# Side-chain replacements in a nanobody directed at a DUF222 protein

An arginine on one of the target's helices, flanked by small hydrophobic side chains, marked the site examined here. The target was a DUF222 domain-containing protein from Micrococcales, possibly a single domain of it, and the binder was a 118-residue nanobody (VHH). All structures and effects on binding were computed, and none was tested experimentally.

Target sequence: MAQDVAACAAVSDVQSIVENADIALAEGRMAVQEQQGWYEVATHVLHRIPSSGDSAVGQAVADLQEAVPAVELWTRTEPAVIRSDAWSVALDALAGPCLAVDSELTTSMFTGG

Starting nanobody: EVQLQASGGGLVQPGGSLRLSCAASGITLSNYVLSWYRQAPGKQREVVATIFFLGSTTYQDSVEGRFTISRDMAKNTVYLQMNSLKPEDTAVYFCNALALGPGAKNYWGQGTQVTVSS

Predicted complex (target, then binder):
Amino acid sequence: MAQDVAACAAVSDVQSIVENADIALAEGRMAVQEQQGWYEVATHVLHRIPSSGDSAVGQAVADLQEAVPAVELWTRTEPAVIRSDAWSVALDALAGPCLAVDSELTTSMFTGG
Amino acid sequence: EVQLQASGGGLVQPGGSLRLSCAASGITLSNYVLSWYRQAPGKQREVVATIFFLGSTTYQDSVEGRFTISRDMAKNTVYLQMNSLKPEDTAVYFCNALALGPGAKNYWGQGTQVTVSS
């Protein structure tokens, strides 16, 4: 279904945010607090993806959203649950459903902003 | 300062169409996740449509196929084309931009009223 394809693409955007921040940190182009700020943004992007459908993709997105709550941006009151075991399990569970609708999860390099 | 100004709401009959516009100033939209939300009386604000920053779009199930979100970078404007409107689409509609980058923030426009009734 077209919405499932788009949801998987949006999850790929979330993965890309996380990967780009990790790479920038590892290469010394980004401070730890800035990298954590990107993780916080990623939780907000994730929670904009629709998850109300009856499909395998919709259910897997809902599970990921439950595992990774949206946290307040740049207040440092609550850490983002990115790269945790819960994140990894929920994200791995999306791979099959997304592949089944021909929207395999990917990452892309961003120019940043 | 970033500002989002939503416009284009109004009264329309069922089956009609409206196009909402959200003009942005103080930013360029290229590094933002852009959304339209709506809030009906007594309900919580809910996301209706989103353009993710690499261009994919998603919609609430109840509006998919009827609504289209788009952006025009030259005009620094986000649009929501609403077709086949139903009374249940009646709400105040808000645009939102989520900045991607250091100091990320949610920016909200003021609402524009859409009323669908015979």

Residues were numbered sequentially along each chain, without an antibody numbering scheme. In the starting model, binder Ser35, Asn96 and Asn106 hydrogen-bonded to that arginine, target Arg48. Each design was made from the running best and compared with it.

## 1. V33L and S35R

V33L with S35R appeared to impair predicted binding. In CDR1, Val33 had rested against target Val45 and Ser35 had bonded to target Arg48, but the variant could not be placed reliably. An arginine beside Arg48 might have been repelled, although the larger leucine could also have contributed.

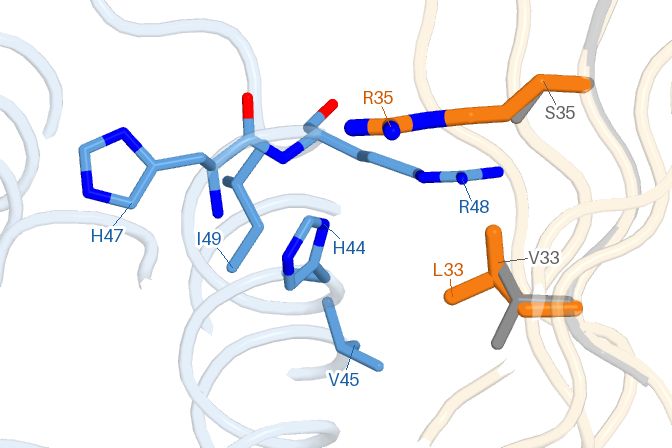
S35R and V33L, overlaid on the earlier pose near target Val45 and Arg48, with old side chains gray, new ones orange and target residues blue. Throughout, dashed lines are the polar contacts of just the one model drawn; the discussion ignores those that don't recur across predictions.

## 2. S35T

With S35T installed, the nanobody was predicted to be a superior binder, and it became the running best. Threonine retained a hydroxyl and the hydrogen bond to target Arg48, while binder Phe53 lost contact with target Phe110. The contacts did not explain the gain, though the added methyl group may have steadied the side chain.

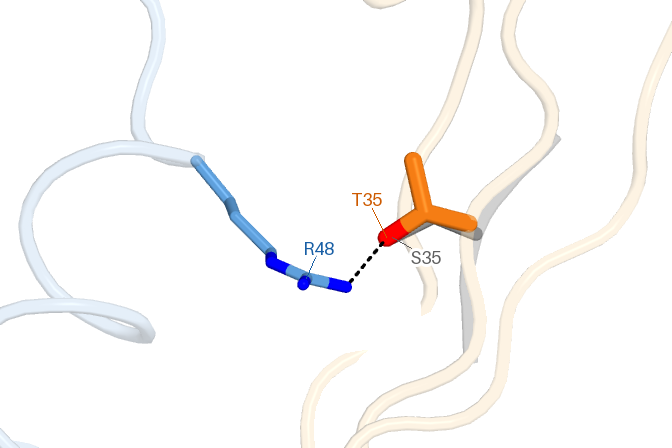
S35T beside target Arg48.

## 3. F52L

F52L seemed to diminish predicted affinity sharply. Phe52 in CDR2 had nestled among target Ala10, Val45, Arg48 and Ile49, and leucine gave no dependable pose. Hydrophobicity alone was apparently insufficient, suggesting that the size and flatness of the ring mattered.

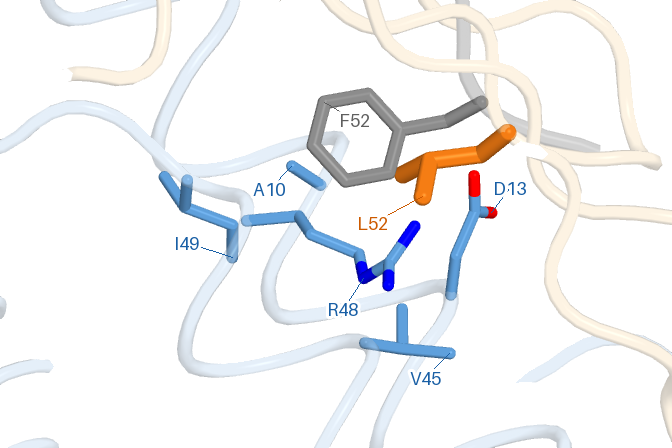
F52L among target Ala10, Val45, Arg48 and Ile49.

## 4. T50Q and F52W

T50Q with F52W appeared to impair modeled binding severely. Thr50 in CDR2 had only grazed target Arg48, next to the patch occupied by Phe52, and the variant's placement was uncertain. Both replacements added bulk and either might have crowded the site.

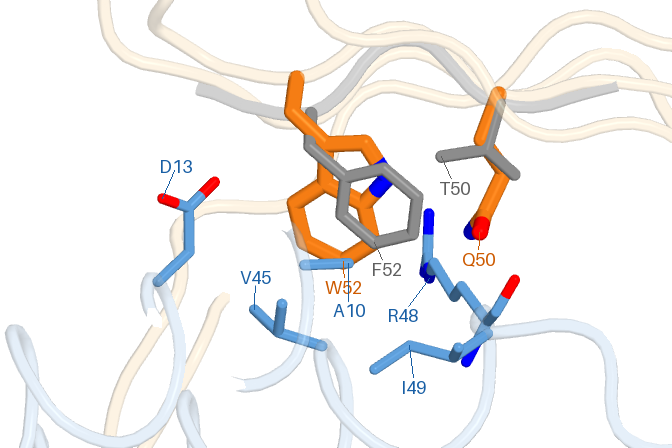
F52W and T50Q, overlaid on the earlier pose near target Val45, Arg48 and Ile49.

## 5. Y59D and L98S

With Y59D and L98S installed, the nanobody was expected to be a far inferior binder. Tyr59 in CDR2 had made a backbone hydrogen bond to target Gln3, and Leu98 in CDR3 had lain against target His44 and Arg48. No convincing complex emerged. Serine offered little nonpolar surface, a plausible cost that could not be separated from that of the new aspartate.

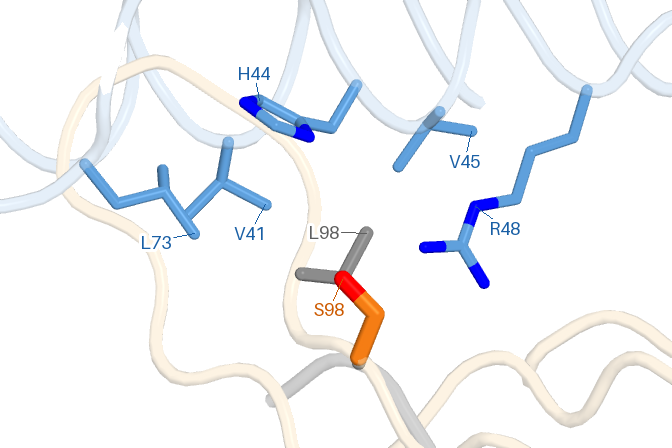
L98S, overlaid on the earlier pose near target His44, Val45 and Arg48.

## 6. F52Q and T57F

F52Q with T57F seemed to diminish computed affinity greatly. The pair put a polar amide in place of the Phe52 ring and enlarged Thr57, a CDR2 residue that had brushed target Ala6. The pose became unreliable, consistent with a need for phenylalanine at 52, although T57F was never assessed alone.

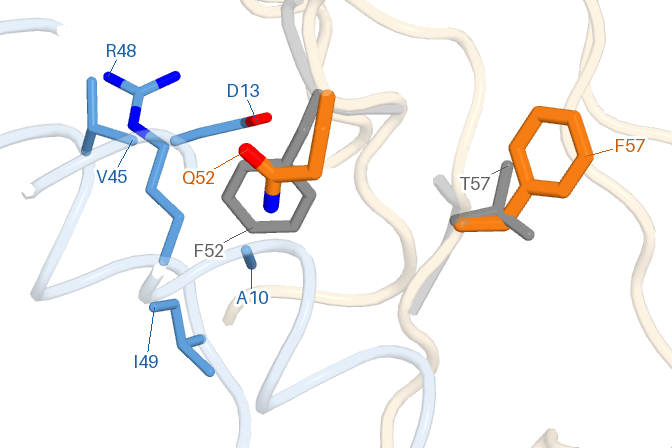
F52Q and T57F, overlaid on the earlier pose near target Ala10, Val45 and Ile49.

## 7. L100F

L100F appeared to impair binding in the model. Leu100 in CDR3 had leaned on target Trp38, whereas phenylalanine left the complex poorly defined. Aromatic rings can stack with tryptophan, but this spot may have suited leucine's shape better.

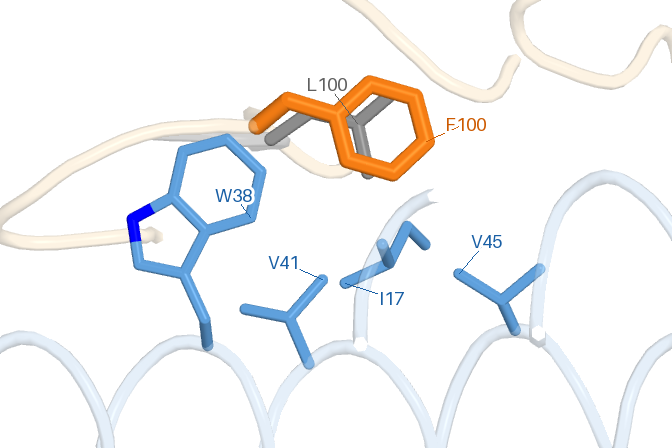
L100F near target Trp38 and Val41.

## 8. V33L and L100V

With V33L and L100V installed, the nanobody was predicted to bind much more weakly. The replaced residues had met target Val45 and Trp38, respectively, and no trustworthy pose remained. Valine may have fallen short of Trp38, but V33L had also been part of the unfavorable design 1, so the cause was unresolved.

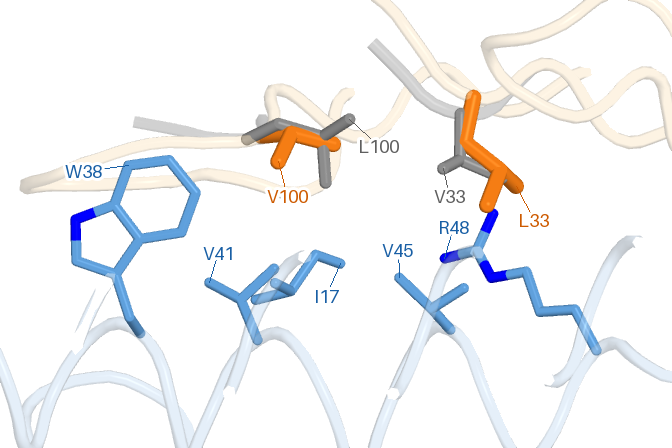
L100V and V33L near target Trp38, Val45 and Arg48.

## 9. S56A and L98F

S56A with L98F seemed to lower predicted affinity substantially. Ser56 in CDR2 had skimmed target Ala6, Ala9, Ala10 and Asp13, while Leu98 had engaged target His44 and Arg48. The variant could not be positioned with confidence. Together with design 5, this hinted that position 98 needed a medium-sized aliphatic residue, although both designs carried a second replacement.

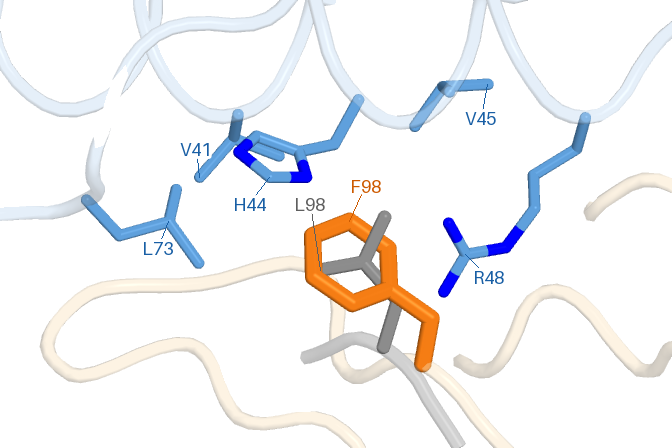
L98F near target His44, Val45 and Arg48.

## 10. G103L and A104G

G103L with A104G appeared to improve predicted binding greatly, and both were carried forward. In CDR3, Gly103 had grazed target Trp74 and Ala104 had pressed against target Val41. Afterward, Leu103 had no consistent partner and Gly104 only brushed Val41 and Leu73. Elsewhere, binder Phe53 regained target Phe110 and binder Leu98 reached target Val45. Shifting the glycine may have let the loop seat better, but neither replacement could be credited individually.

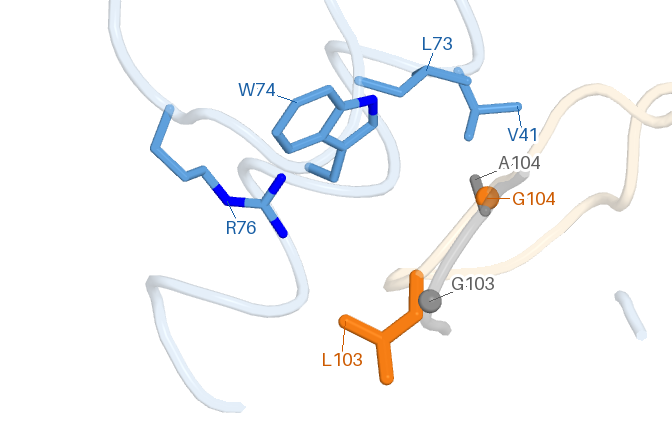
A104G and G103L near target Val41, Leu73 and Trp74.

## 11. T50R and N96M

With T50R and N96M installed, the modeled nanobody proved a far inferior binder. Thr50 had by then settled against target Arg48, to which Asn96 in CDR3 was hydrogen-bonded. The variant had no well-supported pose. Added bulk and positive charge near Arg48, loss of the amide acceptor, or both could have been responsible.

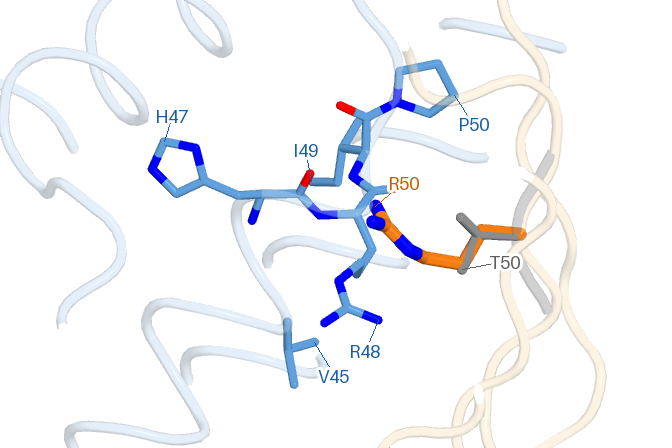
T50R, overlaid on the earlier pose near target His47, Arg48 and Pro50.

## 12. F52V and S56G

F52V with S56G seemed to weaken computed affinity drastically. Phe52 had covered the hydrophobic patch beside target Arg48, and Ser56 had lightly met target Ala9 and Asp13. No reliable arrangement was found. Valine probably underfilled the patch, although glycine might also have loosened CDR2.

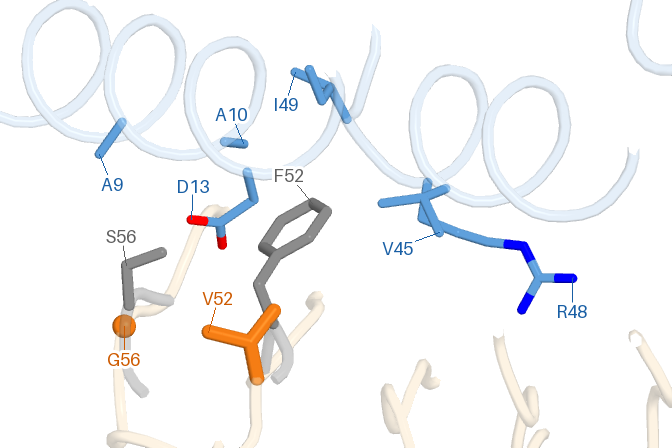
F52V and S56G, overlaid on the earlier pose near target Ala10, Asp13, Val45 and Ile49.

## 13. T58I and L103I

T58I with L103I appeared to improve modeled binding, making this design the running best. In CDR2, Ile58 kept threonine's contacts with target Ala6 and Pro50 and added Ala7. Ile103 lay against target Trp74, where leucine had found no lasting contact. Both isoleucines met nonpolar surfaces, a likely source of the gain, but their shares were unknown.

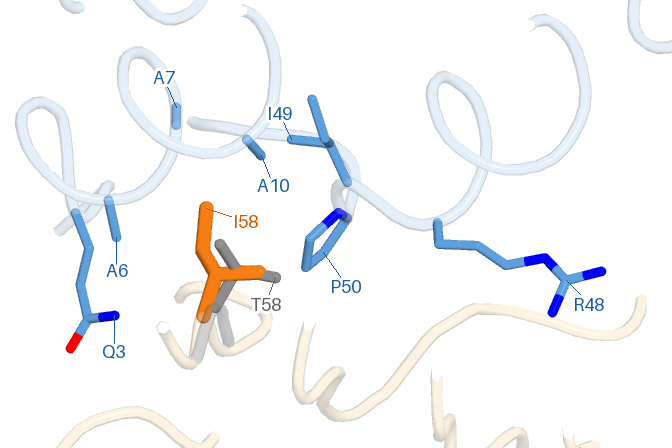
T58I near target Ala6, Ala7 and Pro50.

## 14. Y59I and G104Y

With Y59I and G104Y installed, the nanobody was predicted to be an inferior binder. Tyr59 had by then only skirted target Gln3 and Pro50, whereas Ile59 formed a backbone hydrogen bond to Gln3. Tyr104 traded glycine's faint contacts for target Glu40, His44 and Glu72. However, binder Thr35 and Asn106 lost their interactions with target Arg48, and Ile103 left Trp74. The bulky ring may have displaced CDR3, with the new contacts failing to compensate.

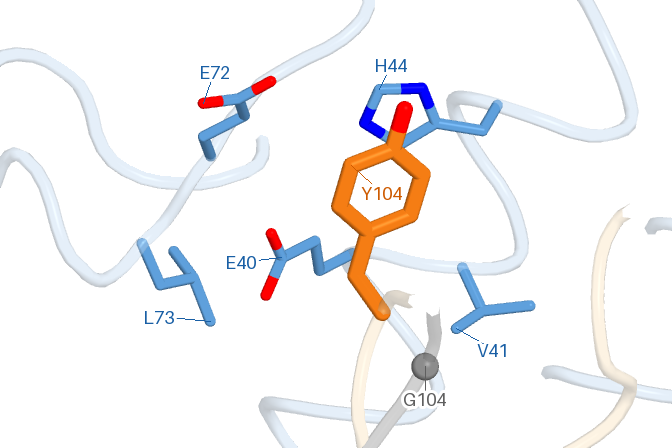
G104Y near target Glu40, His44 and Glu72.

## 15. G101I

G101I seemed to diminish predicted affinity markedly. Gly101 in CDR3 had sat close to target Gly37, Trp38 and Val41. Isoleucine merely brushed target Gly113, and neighboring binder Pro102 lost target Glu34 and Trp38. The loop's close approach to this helix probably left no room for a branched side chain.

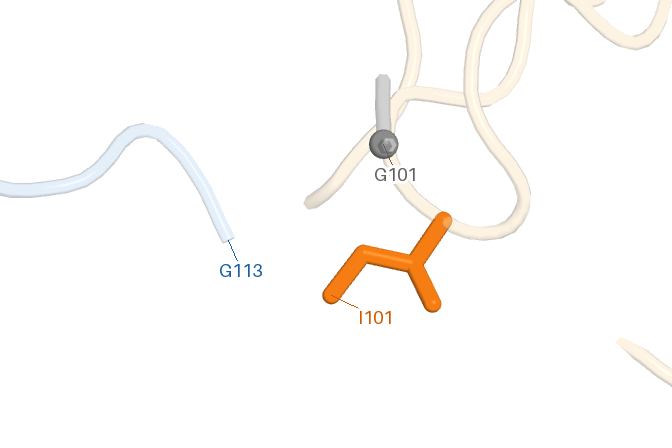
G101I near target Gly113, with the old binder overlaid on the new pose.

## 16. I58W

I58W appeared to impair computed binding severely. Isoleucine had contacted target Ala6, Ala7 and Pro50. In a shifted pose, tryptophan kept Pro50 and spread over Ala10, Val45, Arg48 and Ile49, while binder Phe52 lost Ala10, Arg48 and Ile49. The indole apparently competed for the patch that Phe52 had filled, so its broader contact brought no advantage.

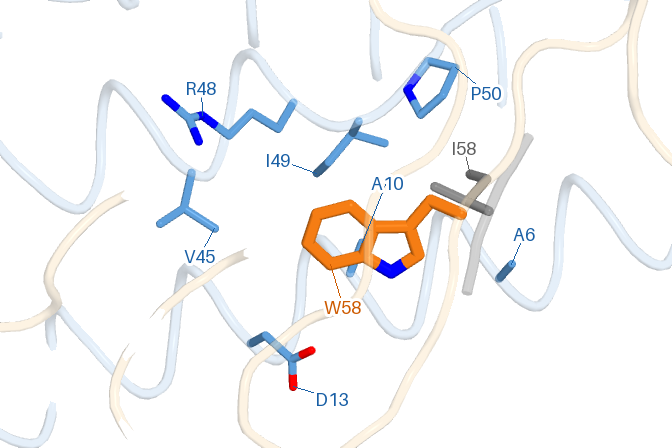
I58W near target Ala10, Val45, Arg48, Ile49 and Pro50.

## 17. F53A and N96I

With F53A and N96I installed, the nanobody was expected to be a much poorer binder. Phe53 in CDR2 had rested on target Asp13, Ile17 and Phe110, and Asn96 had bonded to target Arg48. In a different pose, Ala53 made a backbone hydrogen bond to Asp13 and Ile96 met target Trp38 and Trp74. Losing either the ring or the polar anchor could have caused the rearrangement.

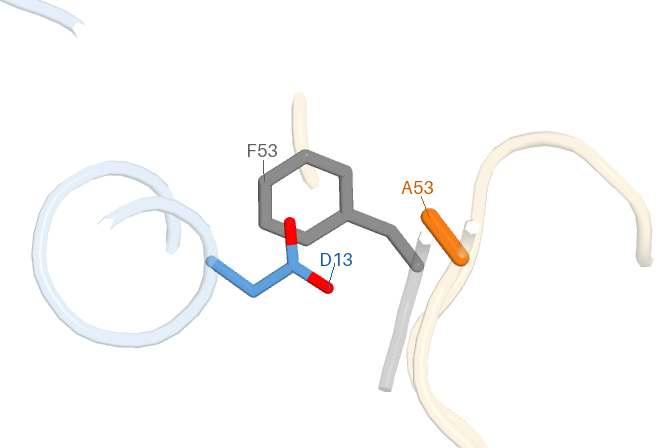
F53A near target Asp13, with the old binder overlaid on the new pose.

## The preferred design and what the target favored

Design 13 was the overall best. It differed from the start by S35T, T58I, G103I and A104G, had a confidently modeled interface and was predicted to bind far better.

Final nanobody: EVQLQASGGGLVQPGGSLRLSCAASGITLSNYVLTWYRQAPGKQREVVATIFFLGSTIYQDSVEGRFTISRDMAKNTVYLQMNSLKPEDTAVYFCNALALGPIGKNYWGQGTQVTVSS

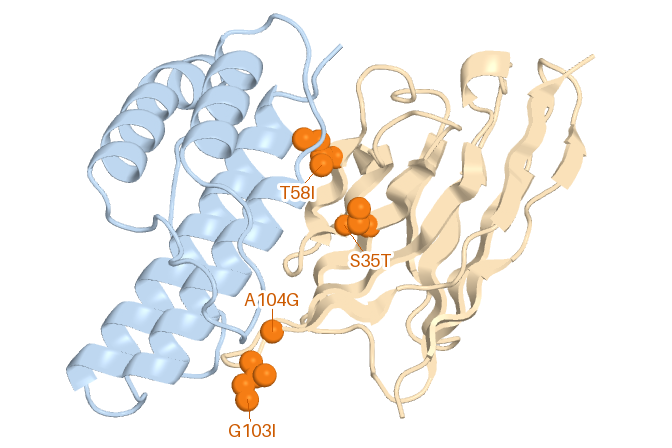
The whole final complex, with the target pale blue, the binder pale orange and side chains differing from the start as orange spheres.

The predictions favored surrounding target Arg48 with neutral hydrogen-bond partners and nonpolar packing. In the final model, binder Tyr37, Asn96 and Asn106 bonded to it, Thr50 bonded to its backbone, and Val33, Thr35, Val47 and Leu98 lay against it.

In CDR2, they favored phenylalanine at 52 for the target's Ala10, Val45 and Ile49 patch, since every design replacing it fared far worse. Phe53 covered target Ile17 and Phe110, and a medium-sized hydrophobe at 58 suited target Ala6, Ala7 and Pro50. In CDR3, they favored leucines at 98 and 100, isoleucine at 103 against target Trp74, and glycines at 101 and 104.

The clearest changes to avoid were leucine at 52, tryptophan at 58, phenylalanine at 100 and isoleucine at 101, each unfavorable alone. Paired replacements also argued, less directly, against positive charge near Arg48, loss of the Asn96 amide and bulk at 104.